This site on an SCO family protein poses two chemical problems at once. A binder must cover a greasy helix rich in alanine and leucine, along with a nearby loop, while also accommodating a group of positively charged arginines.

The target sequence: MKHAWIARAAALALSALFLAGCGNGHAPWHSTNIDGAMPALQFQMTRVNDGKPVTGKDYRGKVVLLYFGYTHCPDVCPTTLSNINLILEDLGKRKANDIRVLFVTVDPNRDTPAILKSYVAAFAPQIDGLRGTPNQLAIMARRYRVAYNVIPPHDDKPYTVYHSNGVFMFDRTGRVRLVTMNTDNTKGVASDLNRLLAE

The starting design, an 87-residue minibinder: GEKLVLFVSPLVEIPLDKDKIKEFAKELYKEFVKQLKKLGYEPIYPDFEVDDNHYYLEFKNKNSFILIAINKKEKTLRIIRAELVKN

This is the structural model for those sequences.
């Protein structure tokens, strides 16, 4: 190939990615800045709160948090959604009204519309439960590189699901900006959301 | 338990005209296949993925995932490595 410099640049870039210690950006964000690395907010799903089909375009103008989970998740999902509610309370009613949280179920078999609706309502009014066909879910999860698996029943236990814990943050234009793997830093995430709201 | 740790490169401008970005992505993909295979990574797809604004080059091994995102509209490149780490 004519571009030997590409091979050298690729080798250098890969070497930098395997260096220890500095995994988060040193930019002014508390969450991880992933701008430019993920596509815009786009999907086709059913919003269980009112039964309407929704797409990413329905959320333009809002700062959007995107989180994949399911209602039978014993700890991580309810902890994450509880922390998001604390963050929204910290921001205050006016600012929280410009935020929507999309909770996408990865287990639509057990998360019927009624179950998912009741679940998200227990945490905050800004949370929309999103449910889709297997194909709609697969497309959306693939788009944001979210892994999930169904572990079949064994030893008389029901099936289980695991998934990625990331919460993606999109600005008002639907551009992905940030991801956090840890909503326990409620002040840091609130600060980041304040900045996105002000743009 | 296990948690996902992200390592994110700086955002890099690609110093090429817009009409050359596709060939750049193809050449970069071939090079990453060679280099990442030495580190035990395999490509997720036989060719790179395209959406409206991006080419995506994706690789995985047992515990790790690498995404190279080339934004063809803005002519930028960013690399993310995601790794499962035991607490």
């Amino acid at each position: 190939m004519k571009h030997a410099w590409i091979a050298r640049a690729a080798a250098l870039a890969l070497s930098a990615l395997f260096l220890a210690g500095c995994g988060n950006g040193h930019a002014p964000w508390h969450s991880t800045n992933i701008d430019g690395a993920m596509p815009a907010l786009q999907f086709q799903m059913t919003r269980v709160n009112d039964g309407k089909p929704v797409t990413g375009k329905d959320y333009r103008g809002k700062v959007v948090l995107l989180y994949f989970g399911y209602t039978h998740c014993p700890d991580v999902c309810p902890t994450t959604l509880s922390n998001i509610n604390l963050i929204l309370e910290d921001l205050g009613k006016r600012k929280a009204n410009d935020i929507r949280v999309l909770f996408v179920t990865v287990d639509p078999n057990r998360d019927t519309p009624a179950i998912l609706k009741s679940y998200v309502a227990a945490f905050a009014p800004q949370i929309d439960g999103l449910r889709g066909t297997p194909n709609q879910l697969a497309i959306m999860a693939r788009r944001y590189r979210v892994a999930y698996n169904v572990i079949p029943p064994h030893d008389d236990k029901p099936y289980t699901v695991y998934h990625s814990n990331g919460v993606f943050m999109f600005d008002r234009t639907g551009r992905v900006r940030l991801v956090t793997m840890n909503t326990d830093n409620t002040k840091g995430v609130a600060s980041d959301l304040n900045r996105l709201l002000a743009e | 338990g296990e948690k996902l740790v992200l390592f994110v490169s700086p955002l890099v401008e690609i110093p090429l005209d817009k009409d050359k970005i596709k060939e750049f992505a193809k050449e970069l993909y071939k090079e990453f296949v060679k280099q990442l295979k030495k580190l035990g990574y395999e490509p997720i797809y036989p060719d790179f993925e395209v959406d409206d604004n991006h080419y995506y080059l994706e690789f995985k091994n047992k515990n790790s995932f690498i995404l190279i995102a080339i934004n063809k509209k803005e002519k930028t490149l960013r690399i993310i490595r995601a790794e499962l780490v035991k607490n």

All structures and binding outcomes here are computed rather than measured. Every replacement is in the binder, and each trial is compared with the parent, the best design so far.

## Trial 1: Helix and third strand

At first pass, E23V, E27H, Q35M and Y56W seem to hurt predicted binding badly. In the parent, E27 hydrogen-bonds to target H3, Q35 touches target L14, Y56 lies against target R145, and E23 has no steady partner. The variant cannot be placed reliably on the target, so its contacts are unknown and no single replacement can be blamed.

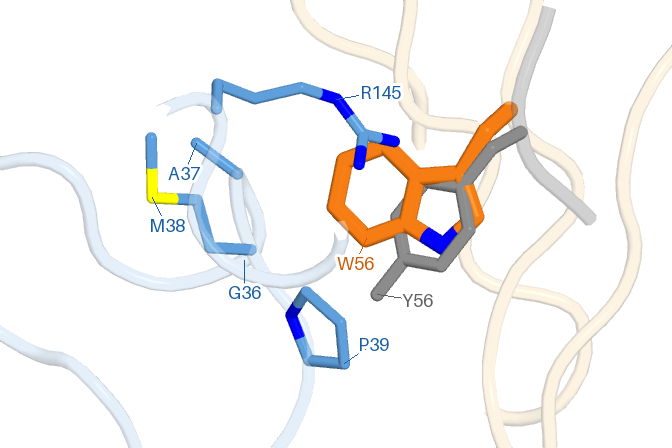
Y56W near target A37, P39 and R145, with the old side chain gray, the new one orange and target residues blue. Only one of the repeated predictions is pictured each time, with dashes for its possible hydrogen bonds; the text counts only contacts that most of the models share.

## Trial 2: Positions 8, 23, 35 and 67

With V8L, E23K, Q35S and L67R, predicted binding drops sharply. Parent V8 touches target T32, and L67 meets target M38 and R145. An arginine at 67 might repel R145, and serine shortens the reach toward target L14, but the model offers no dependable arrangement to check.

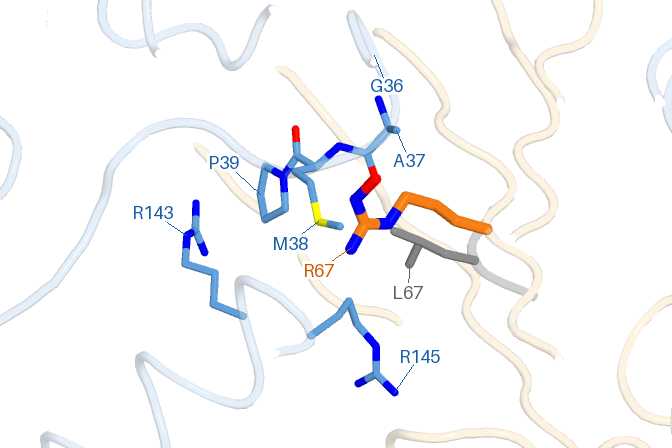
L67R near target M38, R143 and R145.

## Trial 3: Two phenylalanines

L39F and I80F likely make a far looser binder. Helix residue L39 rests against target F18, and strand residue I80 against target I34 and A37. Rigid rings may crowd these spots, though the variant's placement is too uncertain to tell.

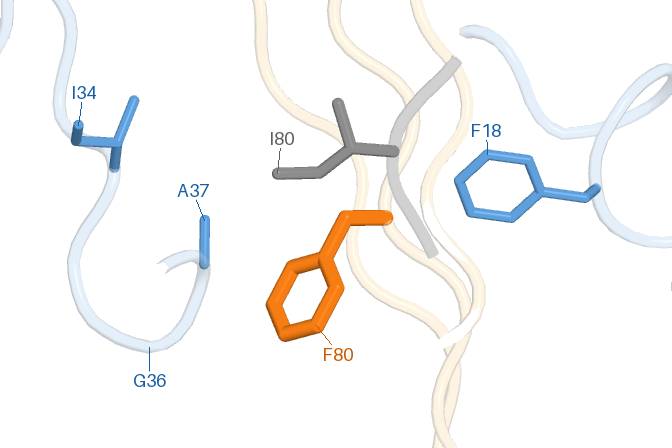
I80F near target F18, I34 and A37.

## Trial 4: Positions 24, 28, 65 and 81

The variant with F24Y, L28Q, F65Y and R81P is predicted to bind much less strongly, with no clear docking. In the parent, F24 covers target W5 and I6, L28 grazes target I6 and A10, and F65 meets target R145. R81 hydrogen-bonds to the target backbone at L17. Proline cannot donate that bond and tends to disrupt strands, making it one plausible cause.

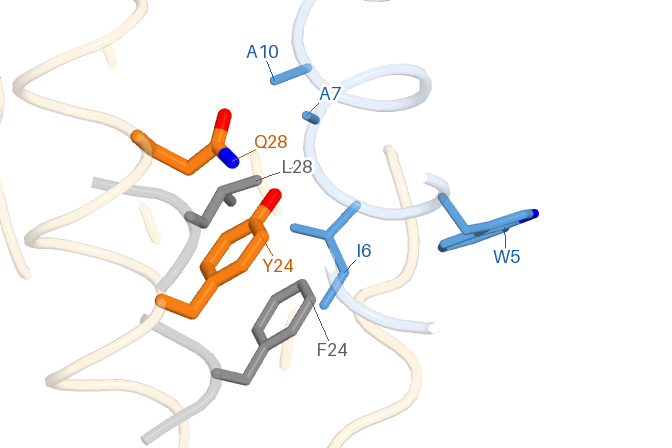
F24Y and L28Q near target W5, I6 and A10.

## Trial 5: The sheet and a loop

A first look at Y41K, E58A, L67H and A69F suggests a heavy loss of predicted binding. They remove a ring from target F18 and an acid from target R142 and R145, make the contact with target M38 more polar, and add bulk against target A37. Any of these could explain why the complex is no longer well defined.

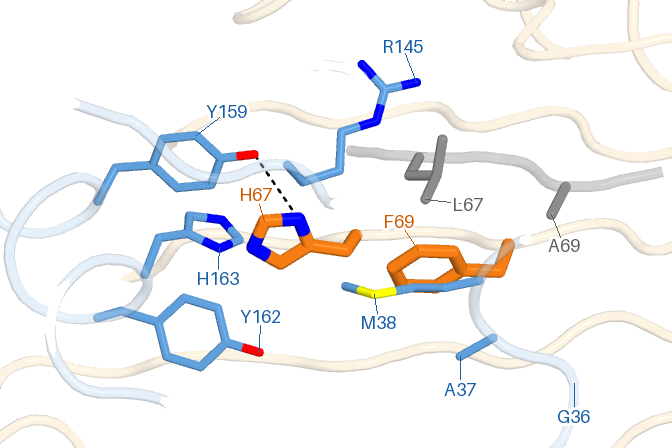
A69F and L67H near target A37, M38 and R145.

## Trial 6: Two helix leucines

Given L36V and L39N, computed binding falls steeply, and the binder's position becomes uncertain. The parent's leucines cover target L14 and F18. A shorter side chain and a polar one probably shield this greasy face less well.

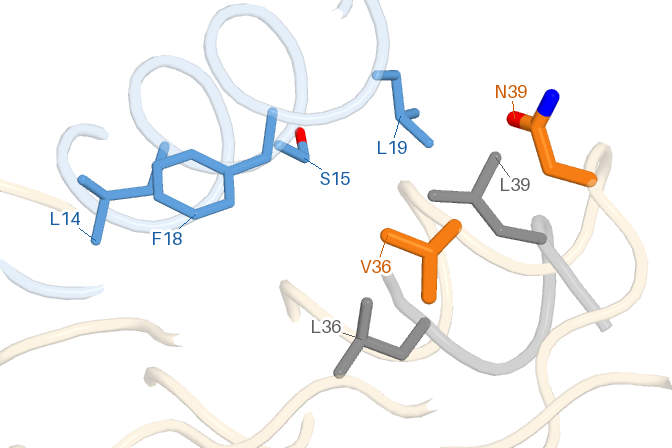
L36V and L39N near target L14 and F18.

## Trial 7: Positions 8 and 41

V8L and Y41K are expected to loosen binding greatly. Leucine adds length beside target T32, while lysine puts a flexible, charged chain where a ring met target F18. Both appeared in earlier unfavorable sets, but neither is tested alone, and no trustworthy complex separates them.

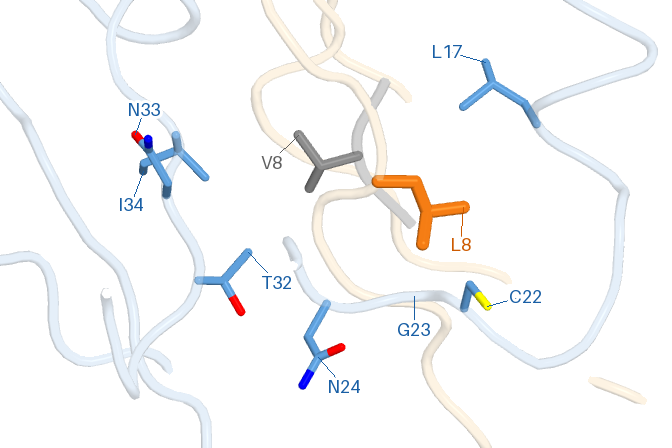
V8L near target T32 and I34, with the variant laid onto the parent's pose.

## Trial 8: Two charged positions

The E49H and R81K variant binds much more weakly in the prediction. Parent E49 forms salt bridges with target R142 and R145, which histidine cannot reproduce. Lysine keeps R81's charge but may not reach the target's L17 backbone in the same way. These remain inferences because the variant finds no reliable fit.

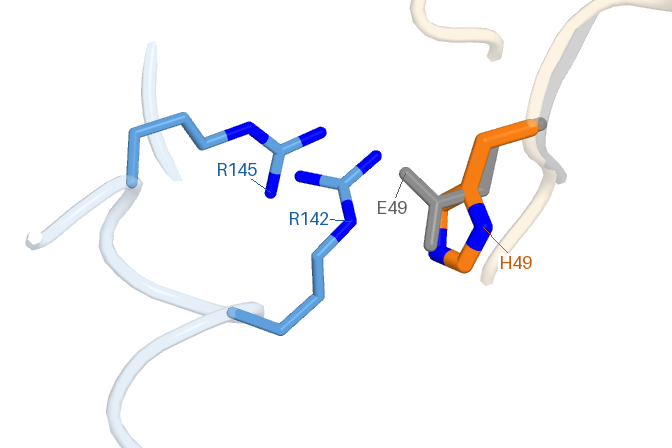
E49H near target R142 and R145, with the variant laid onto the parent's pose.

## Trial 9: Positions 24 and 54

F24Y and H54F appear to help predicted binding. Strand residue H54 only brushed the target loop, whereas F54 lies across G36, A37, M38 and P39, a largely nonpolar surface suited to a phenyl ring. Y24 keeps target I6 but loses W5. The binder shifts, and its D51 gains a salt bridge to target R143, while its L67 leaves target M38. Fuller loop coverage is a plausible reason for the gain, and both replacements carry forward.

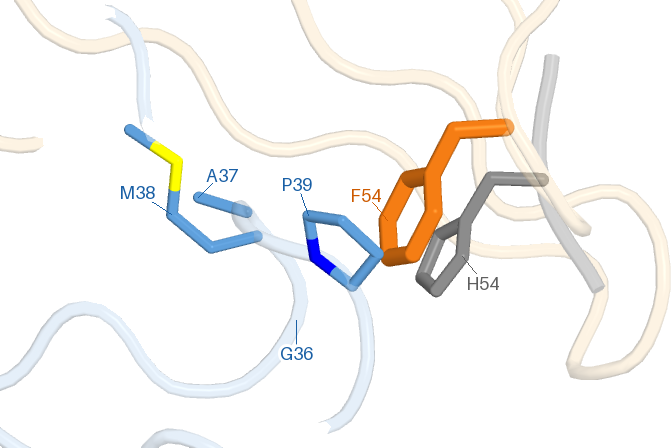
H54F against target G36, A37, M38 and P39.

## Trial 10: Positions 16 and 56

With L16E and Y56F, predicted binding rises. F56 gives up the tyrosine's hydrogen bond to the target's A37 backbone, keeps R145 and gains P39. Ring contact with proline may suit this spot better than the hydroxyl did. Loop residue E16 only skims target W5, while binder Y24 regains it. Both replacements join the parent.

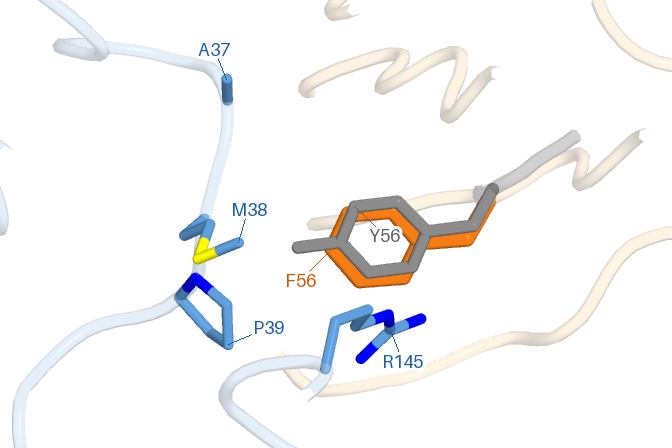
Y56F near target A37, P39 and R145.

## Trial 11: Two strand positions

L4F and E58Y likely yield a much looser binder, whose placement is unresolved. Phenylalanine enlarges the side chain facing target M181, and tyrosine removes the charge paired with target R142 and R145. As in trial 5, losing this acid accompanies a large decline, though again with another change present.

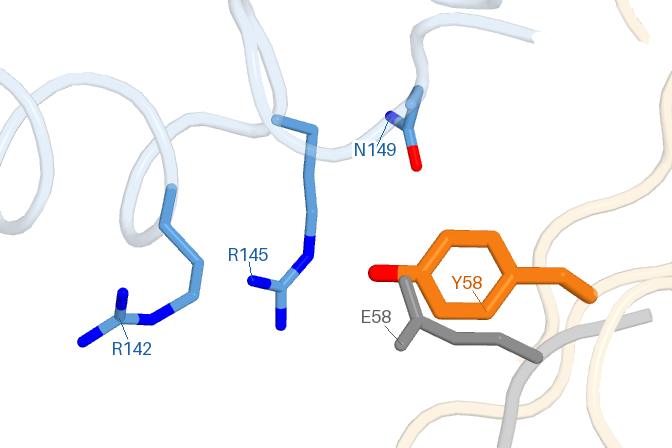
E58Y near target R142 and R145.

## Trial 12: Positions 4, 16, 36 and 54

The variant carrying L4D, E16D, L36V and F54Y is predicted to bind less strongly. D4 still touches target M181, but a charge is a poor match for methionine. D16 loses its faint contact with target W5, and V36 still reaches target L14. Y54 gains a hydrogen bond to the target's M38 backbone but loses A37. An added hydrogen bond does not guarantee a better design, and the parent stays.

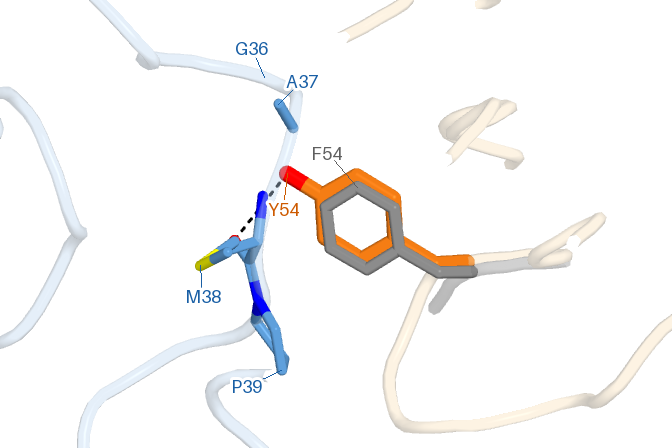
F54Y near target G36, A37, M38 and P39.

## Trial 13: Positions 35 and 51

Q35R and D51V seem to help modelled binding. R35 keeps target A11 and L14, adds A10, and hydrogen-bonds to the A7 backbone. Arginine can lay its hydrocarbon stem along a greasy helix while its tip finds a carbonyl. V51 trades the salt bridge with target R143 for close contact with R143 and P39, and binder E58 loses its bridge to target R145. The new contacts apparently outweigh these losses, and both replacements are kept.

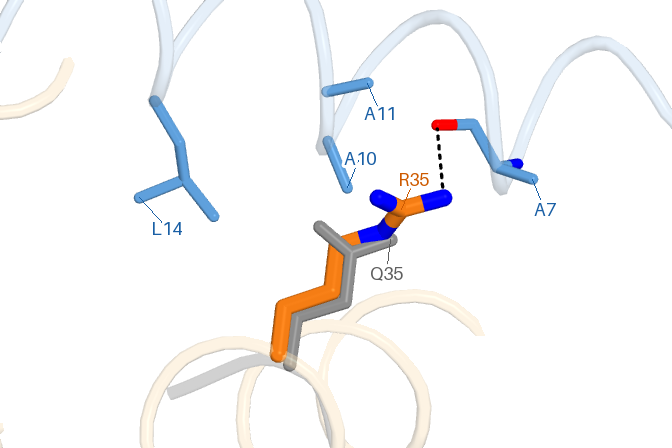
Q35R along target A7, A10, A11 and L14.

## Trial 14: Two loop positions

Given D17P and N53D, predicted binding stays about level. Neither loop position holds a steady target contact before or after, which fits the outcome despite small rearrangements elsewhere. Neither replacement is kept.

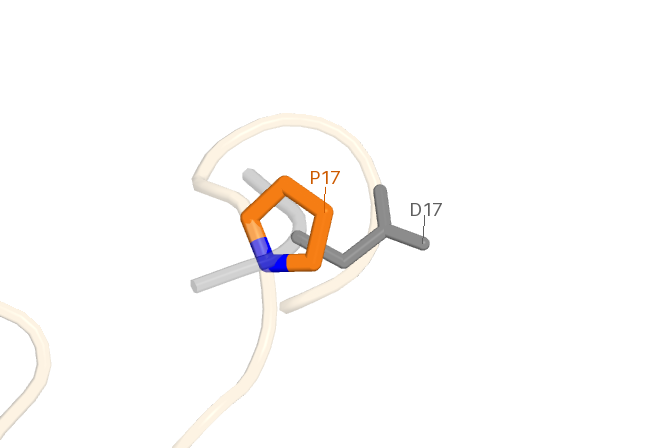
D17P, with no target residue close enough to be drawn.

## Trial 15: Positions 4, 9, 13 and 49

L4I, S9T, E13P and E49D likely make a tighter binder. I4 remains against target M181, and loop residue T9 meets target A16 and L17 where serine met A13. P13 has no steady target contact. The shorter D49 retains both salt bridges to target R142 and R145 and also nestles against R145, while binder E58 switches from R142 to R145. All four carry forward, sharing the credit.

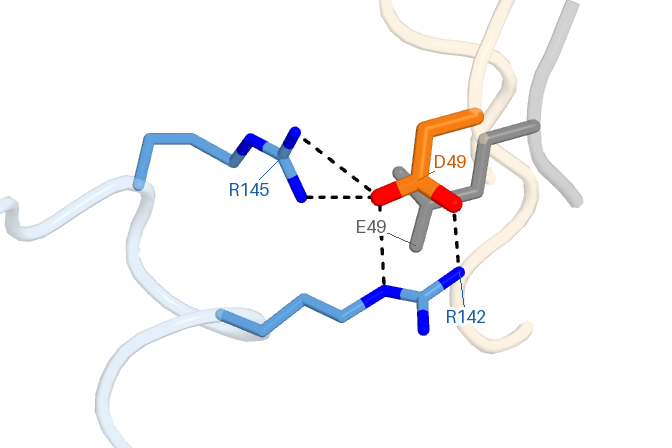
E49D near target R142 and R145.

## What the target wants

The design from trial 15 is the overall best, with a confidently modelled interface and far better predicted binding than the start.

Its sequence: GEKIVLFVTPLVPIPEDKDKIKEYAKELYKEFVKRLKKLGYEPIYPDFDVVDNFYFLEFKNKNSFILIAINKKEKTLRIIRAELVKN

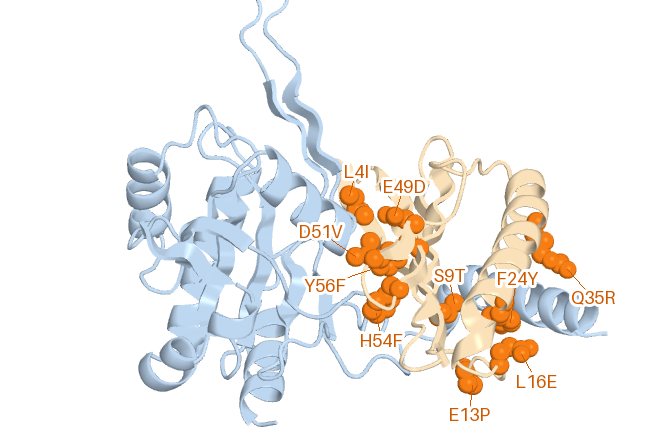
The final complex, with the target pale blue, the binder pale orange and side chains that differ from the start as orange spheres.

Along the target helix from W5 to F18, the predictions favor continuous nonpolar cover from binder Y24, L28, F32, L36, L39 and Y41. Arginines at binder positions 35 and 81 add long side chains that lie against the same helix.

On the target loop from I34 to P39, they favor phenylalanines at binder positions 54 and 56, supported by A69, I80 and the hydrogen bonds of R78. Target M181 appears to suit a medium aliphatic side chain at binder position 4.

For target R142 and R145, they favor acids at binder positions 49 and 58. Binder D52 and E74 pair with target R143 and R175, while position 51 can be nonpolar.

The predictions argue against removing the acids at 49 and 58, placing polar residues against target F18 or M181, and enlarging side chains at 4, 8, 69 or 80. Because replacements always came in groups, these cautions are inferences rather than isolated effects.